Biochemist: How does a small protein grip a surface where acidic side chains, which are costly to take out of water, sit beside greasy ones? That is the problem at this site on deoxyribosyltransferase.

The target sequence is: MGRNGLTIYLAGKMGGLSDSEMKQWRNLLKSELEKYSDMANYKTNVVSPCDYFNFNEQRYQSEQEIMKFDLSLVKNSDIVIVNTNGLSSSIGSIIEVYEAWKNDIPVIAYDENGDYKTIHPWLKCCITRADSCVIDICEYIKDFYMR

The starting minibinder, of 64 residues, is: MEELREEVRYFYFRMREAFGLPPPDYDALELASKEEMLAALEELASLRGARAKIEELQERVRAA

Modelled complex:
Amino acid sequence: MGRNGLTIYLAGKMGGLSDSEMKQWRNLLKSELEKYSDMANYKTNVVSPCDYFNFNEQRYQSEQEIMKFDLSLVKNSDIVIVNTNGLSSSIGSIIEVYEAWKNDIPVIAYDENGDYKTIHPWLKCCITRADSCVIDICEYIKDFYMR
Amino acid sequence: MEELREEVRYFYFRMREAFGLPPPDYDALELASKEEMLAALEELASLRGARAKIEELQERVRAA
């Protein structure tokens, strides 16, 4: 049932953010994507580092372990959504965006605060489309990928 | 103006749904004036997730 499922990786700054700042937009997108996929009879698997790492439980021994795990999830995704908030200062998110682009995985920028216009041109080259609200992102994904 | 009004009506309706707020009656949601459209957009401004879209729509409504 390959056409009935989508894996969507959520990339975005986590370092230096409160739990709320890193999770609220991810939870909002996950909820809305699930509503759209239910209406389209699709199974959507939303993948977020916030869901795999308990920051109060240190289960890794090096940053390489985290990086390799996250990049493996990116490479196995059908779509990456990247939040532009603080993206230029988030090296990890930038690496994930590049990894997706290199593997021909579409990257959709969630530009809720309008930062897309200020990111580096090379980073823009890795991004397929930018939309400023959850509704527009979910409608685009439904129209192009939940067929 | 009519196209912009419809865009603001749809956006307002869908954003309330996305945040789990009581759904407005879409057919009764007129937003017939600039003042009404701006008030609806200002109400949404307290919600996270669409600041750039809200500001863009506000600017277009004020300029119309």

Structural biologist: Bear in mind that the structures and binding effects here all come from computation, not measurement. Each candidate is compared with the parent sequence, meaning the best design so far, and every change is in the binder.

Biochemist: Take Leu21 to Glu with Ala50 to Phe, both in loops. Leu21 has no steady target contact, and Ala50 grazes target Glu112, Ser132 and Cys133. Would that be a step backward?

Structural biologist: Yes, predicted binding worsens, so the parent sequence stays. No reliable bound structure emerges, leaving the new contacts unknown. Phenylalanine may be too bulky there, but either change could be responsible.

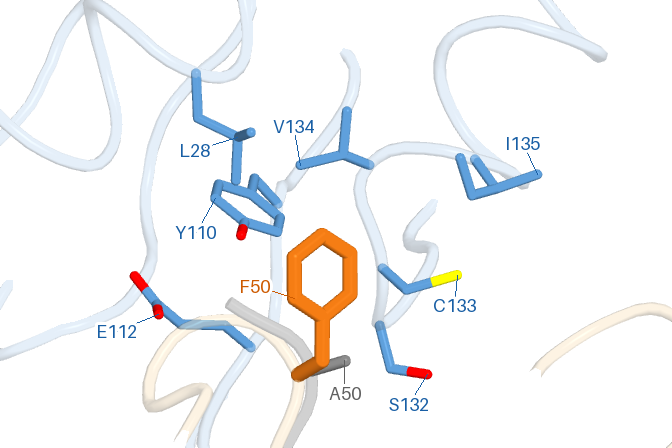
Ala50 to Phe, overlaid on the parent's pose near target Glu112, Ser132 and Cys133, with the old side chain gray, the new one orange and target residues blue. Each close-up shows one of several predicted models, with close polar atoms joined by dashes; the text goes by what most predictions agree on, which may be fewer bonds.

Biochemist: Suppose someone changes Arg48 to Pro and Lys53 to Arg. Loop residue Arg48 rests on target Trp25 and pairs with Glu112; Lys53, in helix 3, pairs with target Asp136. Would that be an upgrade?

Structural biologist: Yes, a predicted upgrade, and both changes carry forward. Pro48 lies against target Leu28, while Arg53 forms salt bridges to target Asp131 and Asp136. Arginine's broad charged tip can span neighbouring carboxylates, and proline may stiffen the loop. Contacts along helix 1 also shift, so the credit cannot be divided.

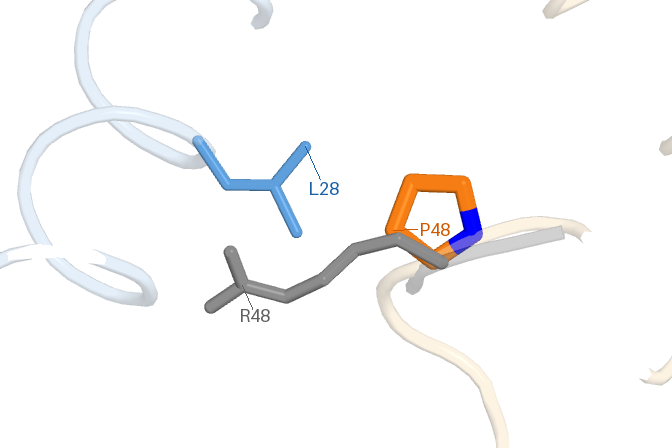
Arg48 to Pro beside target Leu28, with the old binder overlaid on the new pose.

Biochemist: Pro48 now touches target Leu28, and Arg51, in helix 3, hydrogen-bonds to target Asn113. Should a candidate with Pro48 to Leu and Arg51 to Gln bind worse than the parent sequence?

Structural biologist: Yes, it is expected to bind far worse, and it cannot be placed with confidence. Losing proline's rigidity or a positive charge near this acidic surface could explain that.

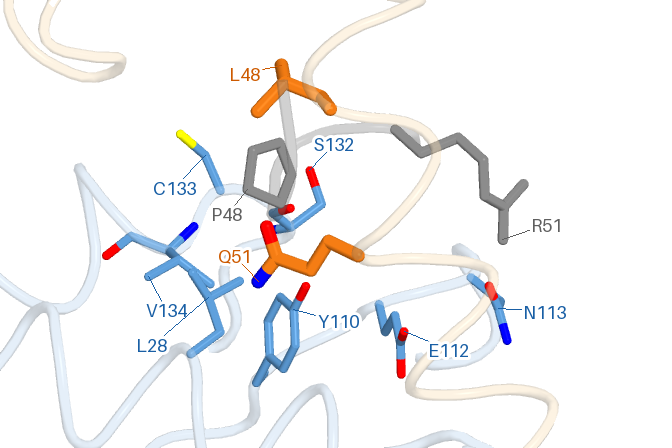
Pro48 to Leu and Arg51 to Gln, overlaid on the parent's pose near target Leu28, Glu112 and Asn113.

Biochemist: Pair Pro48 to Leu with Ala52 to Arg instead. Ala52, in helix 3, sits against target Asn113. Does that lose or gain affinity?

Structural biologist: It loses much of its predicted affinity, with no dependable complex. Both failures share Leu48, which makes it a suspect, although arginine may also crowd the target loop.

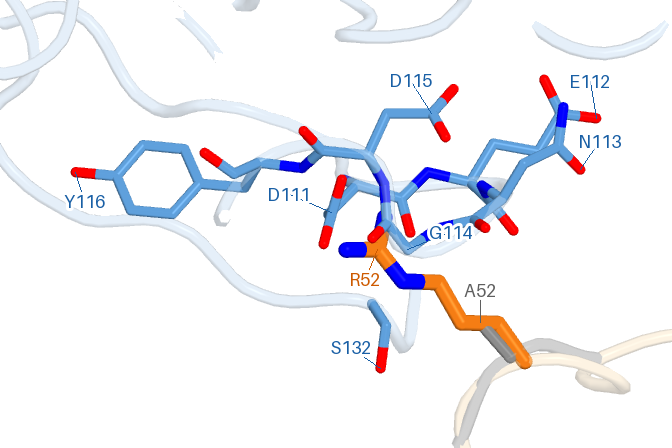
Ala52 to Arg, overlaid on the parent's pose near target Glu112, Asn113 and Gly114.

Biochemist: In the binder's loop, Gly49 makes a backbone hydrogen bond with target Val134, and Ala50 touches target Cys133. How do Gly49 to Asp and Ala50 to Ser affect the bound state?

Structural biologist: The modelled bound state is greatly destabilised, and its geometry is uncertain. Aspartate brings bulk and negative charge toward an acidic site, where glycine has no side chain, so I suspect that change.

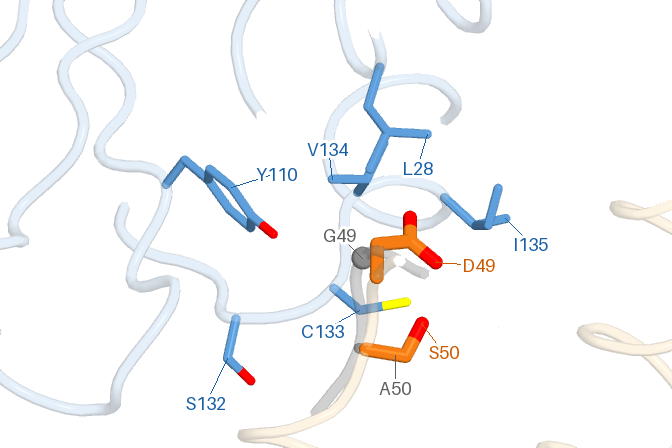
Gly49 to Asp and Ala50 to Ser, overlaid on the parent's pose near target Cys133 and Val134.

Biochemist: Now combine Ala50 to Ser with Phe19 to His. Phe19, in helix 1, leans on target Ile135. Is binding up, down or flat?

Structural biologist: Up, in the prediction, and this becomes the parent sequence. His19 meets target Leu28. Ser50 hydrogen-bonds through its backbone to target Tyr110 and through its hydroxyl to the backbone of target Val134. A small polar group plausibly anchors the loop, though His19 may contribute too. This also strengthens the case against Asp49.

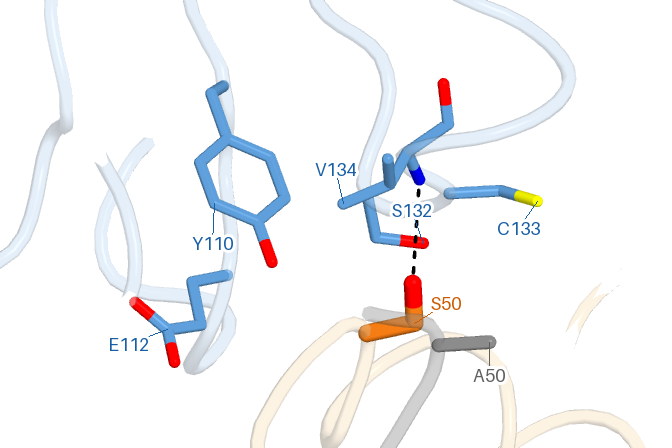
Ala50 to Ser among target Tyr110, Cys133 and Val134.

Biochemist: Tyr10, in helix 1, touches and hydrogen-bonds to target Glu139. Arg53 holds both target aspartates and lies along target Ser132 and Cys133. Would Tyr10 to Lys with Arg53 to Leu be a step backward?

Structural biologist: Yes, computed binding worsens sharply, without a trustworthy structure. Leucine cannot make those salt bridges, and lysine lacks tyrosine's ring; either loss might matter.

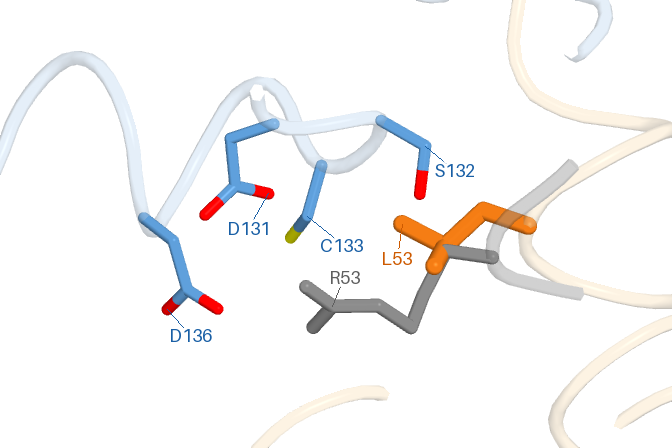
Arg53 to Leu, overlaid on the parent's pose near target Asp131, Ser132, Cys133 and Asp136.

Biochemist: Suppose the changes are Tyr10 to Leu and Met15 to Phe. Besides the tyrosine's bond to target Glu139, that involves methionine's contact with target Ile135. An upgrade?

Structural biologist: No, more of a wash in the prediction, so neither is kept. Leu10 has no stable contact, while Phe15 still meets target Ile135, now joined by binder Phe11. Extra packing may offset the lost hydrogen bond.

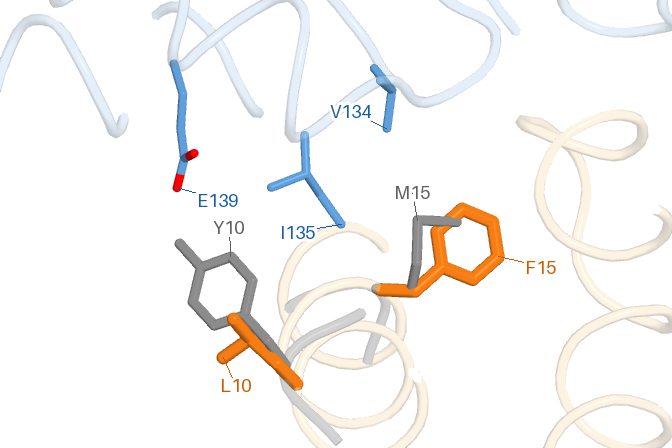
Tyr10 to Leu and Met15 to Phe near target Val134, Ile135 and Glu139.

Biochemist: Gly49 now skims target Leu28, Tyr110 and Glu112, and Arg51 bonds backbone to backbone with that glutamate. Should Gly49 to Glu with Arg51 to His bind worse?

Structural biologist: Yes, far worse than the parent sequence by prediction, with no clear placement. Another acid replacing glycine suggests crowding or charge repulsion, but the lost arginine is an alternative explanation.

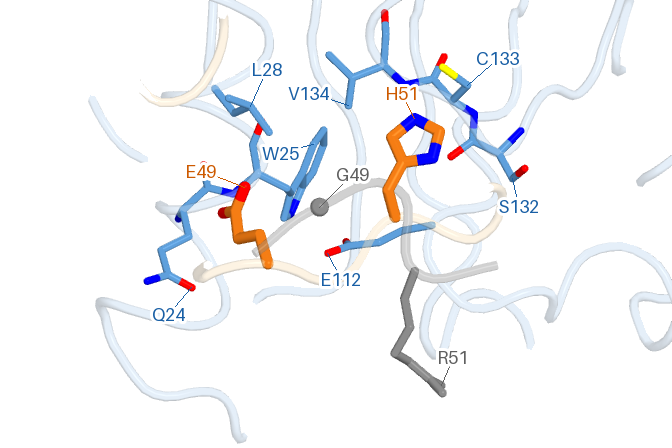
Gly49 to Glu and Arg51 to His, overlaid on the parent's pose near target Leu28 and Glu112.

Biochemist: Arg14, in helix 1, bridges target Glu32 and Glu139, hydrogen-bonds to target Tyr36 and touches target Ile135. Arg53 still holds its aspartates. Does Arg14 to His with Arg53 to Tyr lose or gain affinity?

Structural biologist: Neither gain nor loss is predicted, and the parent sequence stands. Their salt bridges vanish, but His14 stays against target Ile135, and Tyr53 against target Ser132 and Cys133. Binder Glu17 gains a salt bridge to target Lys35. Ring packing and that new pair may compensate, so neither arginine appears indispensable.

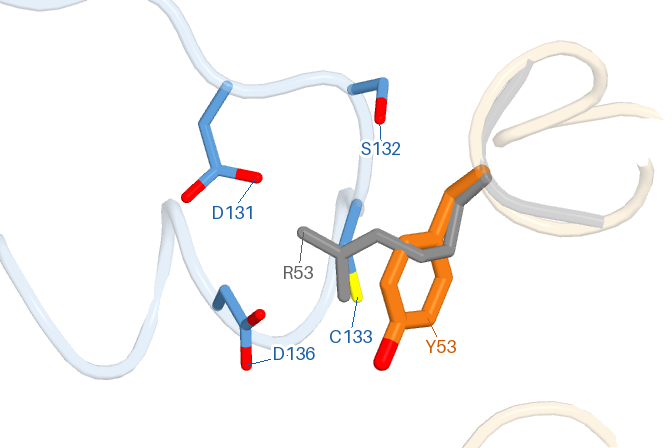
Arg53 to Tyr beside target Asp131, Ser132, Cys133 and Asp136.

Biochemist: What do Arg14 to Leu and Glu17 to Asp do to the bound state? In the parent sequence, Arg14 has that same network, and Glu17 has a backbone hydrogen bond to target Lys35.

Structural biologist: The computed bound state is strongly destabilised, leaving no contacts to trust. Leucine offers the target glutamates nothing polar, and the shorter aspartate may be unable to compensate by reaching the lysine.

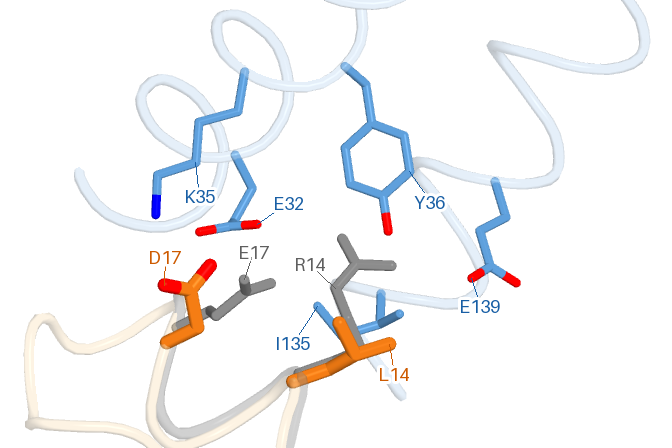
Arg14 to Leu and Glu17 to Asp near target Glu32, Lys35 and Glu139.

Biochemist: Beside Glu17 and its bond to target Lys35, Ala18 lightly brushes target Leu28, Glu32, Lys35 and Ile135. Up, down or flat for Glu17 to Leu with Ala18 to Arg?

Structural biologist: Down, steeply, in the prediction, with no settled arrangement. Alanine's light contacts may mark a tight space between helices that arginine would overfill.

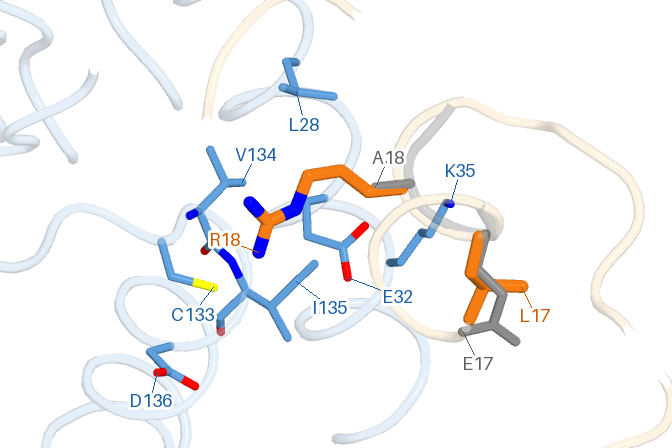
Glu17 to Leu and Ala18 to Arg, overlaid on the parent's pose near target Leu28, Glu32, Lys35 and Ile135.

Biochemist: Would Glu17 to Asp with Pro48 to Ser be a step backward? Glu17 has its bond to target Lys35, and Pro48 now rests on target Gln24.

Structural biologist: Yes, expected binding worsens greatly, and the complex is ill defined. Aspartate favors helices less than glutamate, and serine is more flexible than proline, so either could loosen the binding surface.

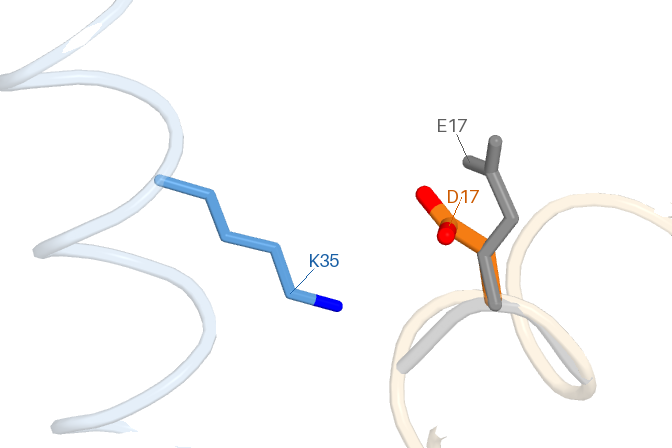
Glu17 to Asp, overlaid on the parent's pose beside target Lys35.

Biochemist: Suppose we take Phe11 to Leu and Leu31 to Gly. Phe11, in helix 1, presses on target Cys133; Leu31, in a binder loop, has no lasting target contact. Is that an upgrade?

Structural biologist: Yes, a modelled upgrade, and both join the parent sequence. Leu11 only grazes the cysteine, and Gly31 still has no steady partner. Binder Tyr10 switches its hydrogen bond from target Glu139 to Asp136, and binder Met15 gains contact with target Val134. Helix 1 may settle differently, but the contacts do not clearly explain the gain.

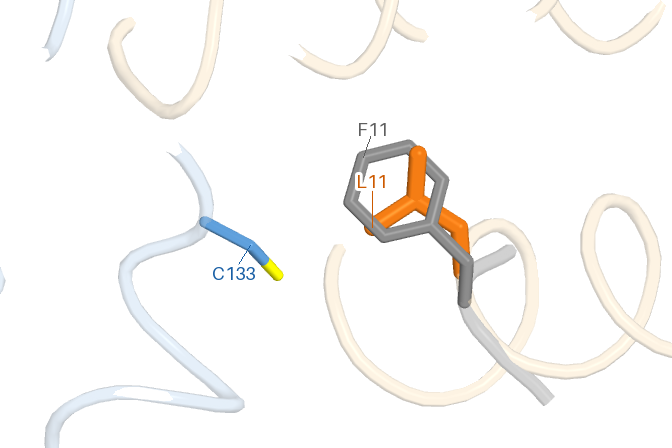
Phe11 to Leu beside target Cys133.

Biochemist: Ala18 keeps its light contacts, while Ala52 touches target Asn113 and shares a backbone hydrogen bond with target Glu112. Should Ala18 to Trp with Ala52 to Ser bind worse?

Structural biologist: Yes, it is predicted to bind far worse, with no convincing fit. Tryptophan's bulk is the obvious suspect, though serine is not cleared.

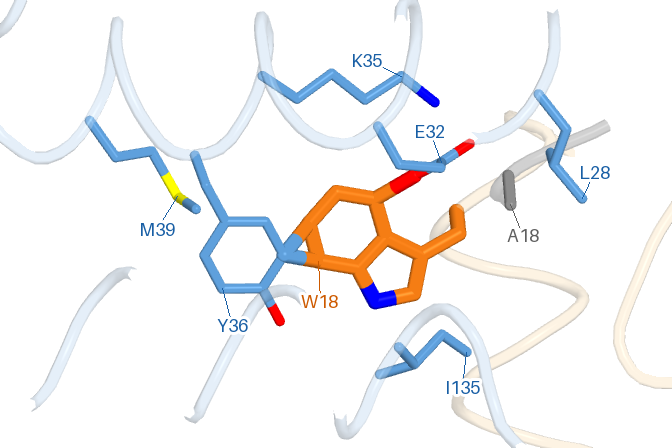
Ala18 to Trp among target Leu28, Glu32, Lys35 and Ile135.

Biochemist: Met15 covers target Val134 and Ile135, and Ala18 brushes that same isoleucine. Does Met15 to Tyr with Ala18 to Ile lose or gain affinity?

Structural biologist: It loses computed affinity heavily, and its position is unresolved. Phe15 is tolerated in an earlier candidate, so a ring alone seems an unlikely cause. Burying tyrosine's hydroxyl or wedging in a branched isoleucine is more plausible.

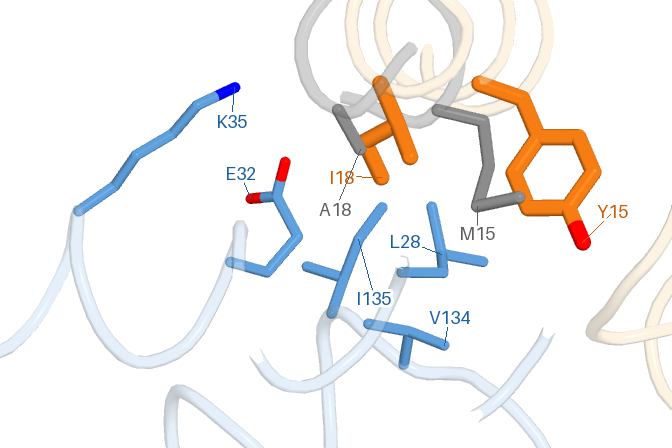
Met15 to Tyr and Ala18 to Ile near target Leu28, Val134 and Ile135.

Biochemist: Arg14 pairs with target Glu32 and Glu139, and Arg51 keeps its backbone bond to target Glu112. How would you characterise the impact of Arg14 to Gln with Arg51 to Ser?

Structural biologist: The predicted bound state is severely destabilised, with no reliable geometry. Removing two positive charges probably weakens attraction to this acidic site.

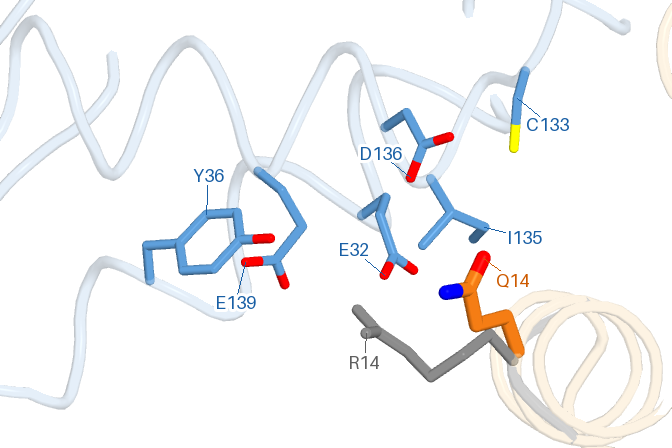
Arg14 to Gln, overlaid on the parent's pose near target Glu32, Ile135 and Glu139.

Biochemist: Tyr10 bonds to target Asp136, and Ala52 nestles against target Glu112 and Asn113. Up, down or flat for Tyr10 to Trp with Ala52 to Asn?

Structural biologist: Far down, as modelled, and the new contacts are unknown. Both side chains grow, and asparagine may disturb the close backbone approach that alanine allows.

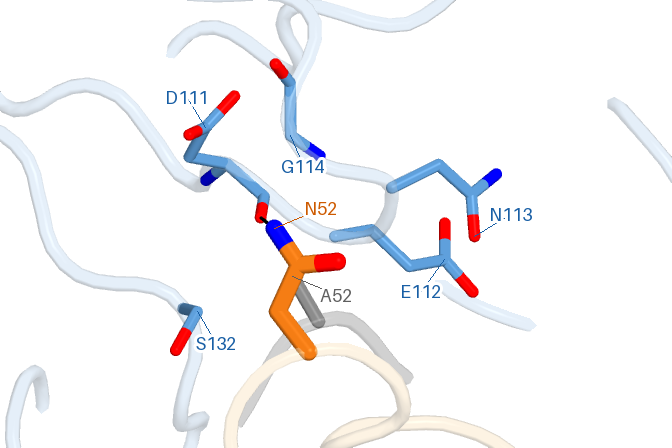
Ala52 to Asn near target Glu112, Asn113 and Gly114.

Biochemist: Leu11 just reaches target Cys133, and Arg51 bonds to the backbone of target Glu112. Would Leu11 to Lys with Arg51 to Val be a step backward?

Structural biologist: Yes, predicted binding worsens greatly, without a credible complex. Lysine may bury a charge, or branched valine may distort the start of helix 3.

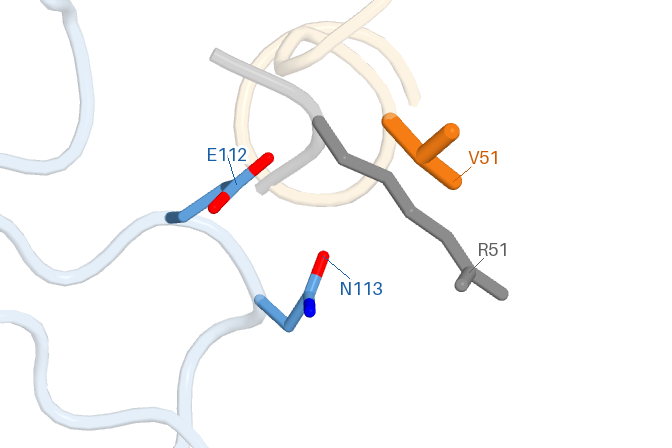
Arg51 to Val, overlaid on the parent's pose beside target Glu112 and Asn113.

Biochemist: Which design comes out best overall?

Structural biologist: The one carrying Phe11 to Leu, Phe19 to His, Leu31 to Gly, Arg48 to Pro, Ala50 to Ser and Lys53 to Arg. It is predicted to bind far better than the start, with a confidently modelled interface.

Its sequence is: MEELREEVRYLYFRMREAHGLPPPDYDALEGASKEEMLAALEELASLPGSRARIEELQERVRAA

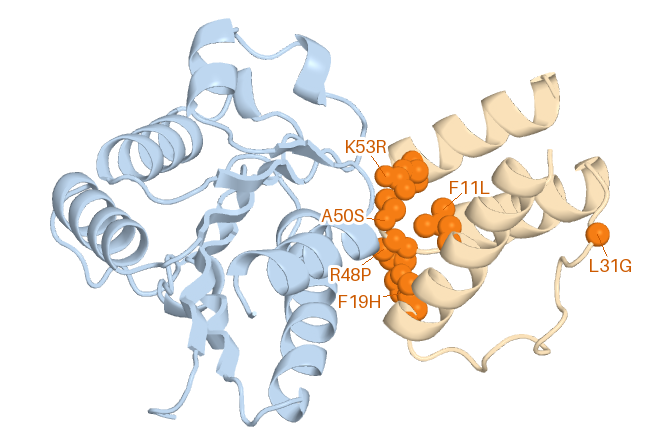
The whole final complex, with the target pale blue, the binder pale orange and side chains that differ from the start as orange spheres.

Biochemist: So what does this target want from a binder?

Structural biologist: The predictions favor two gripping regions. On helix 1, hydrophobic Met15 covers target Val134 and Ile135, His19 meets target Leu28, Tyr10 offers a hydrogen bond to target Asp136, and positive Arg14 pairs with target Glu32 and Glu139.

In the loop and helix 3, they favor rigid Pro48, tiny Gly49 and a small hydroxyl at Ser50 for the backbone of target Val134. Arg51 and compact Ala52 bond through their backbones to target Glu112, while Arg53 spans target Asp131 and Asp136. Histidine at binder position 14 together with tyrosine at 53 does about as well as the arginines.

They disfavor candidates with bulk at binder position 18, acids at 49, anything larger than alanine at 52, or replacements for Pro48 or Arg51. Because the changes all come in pairs, each preference for a single position remains an inference.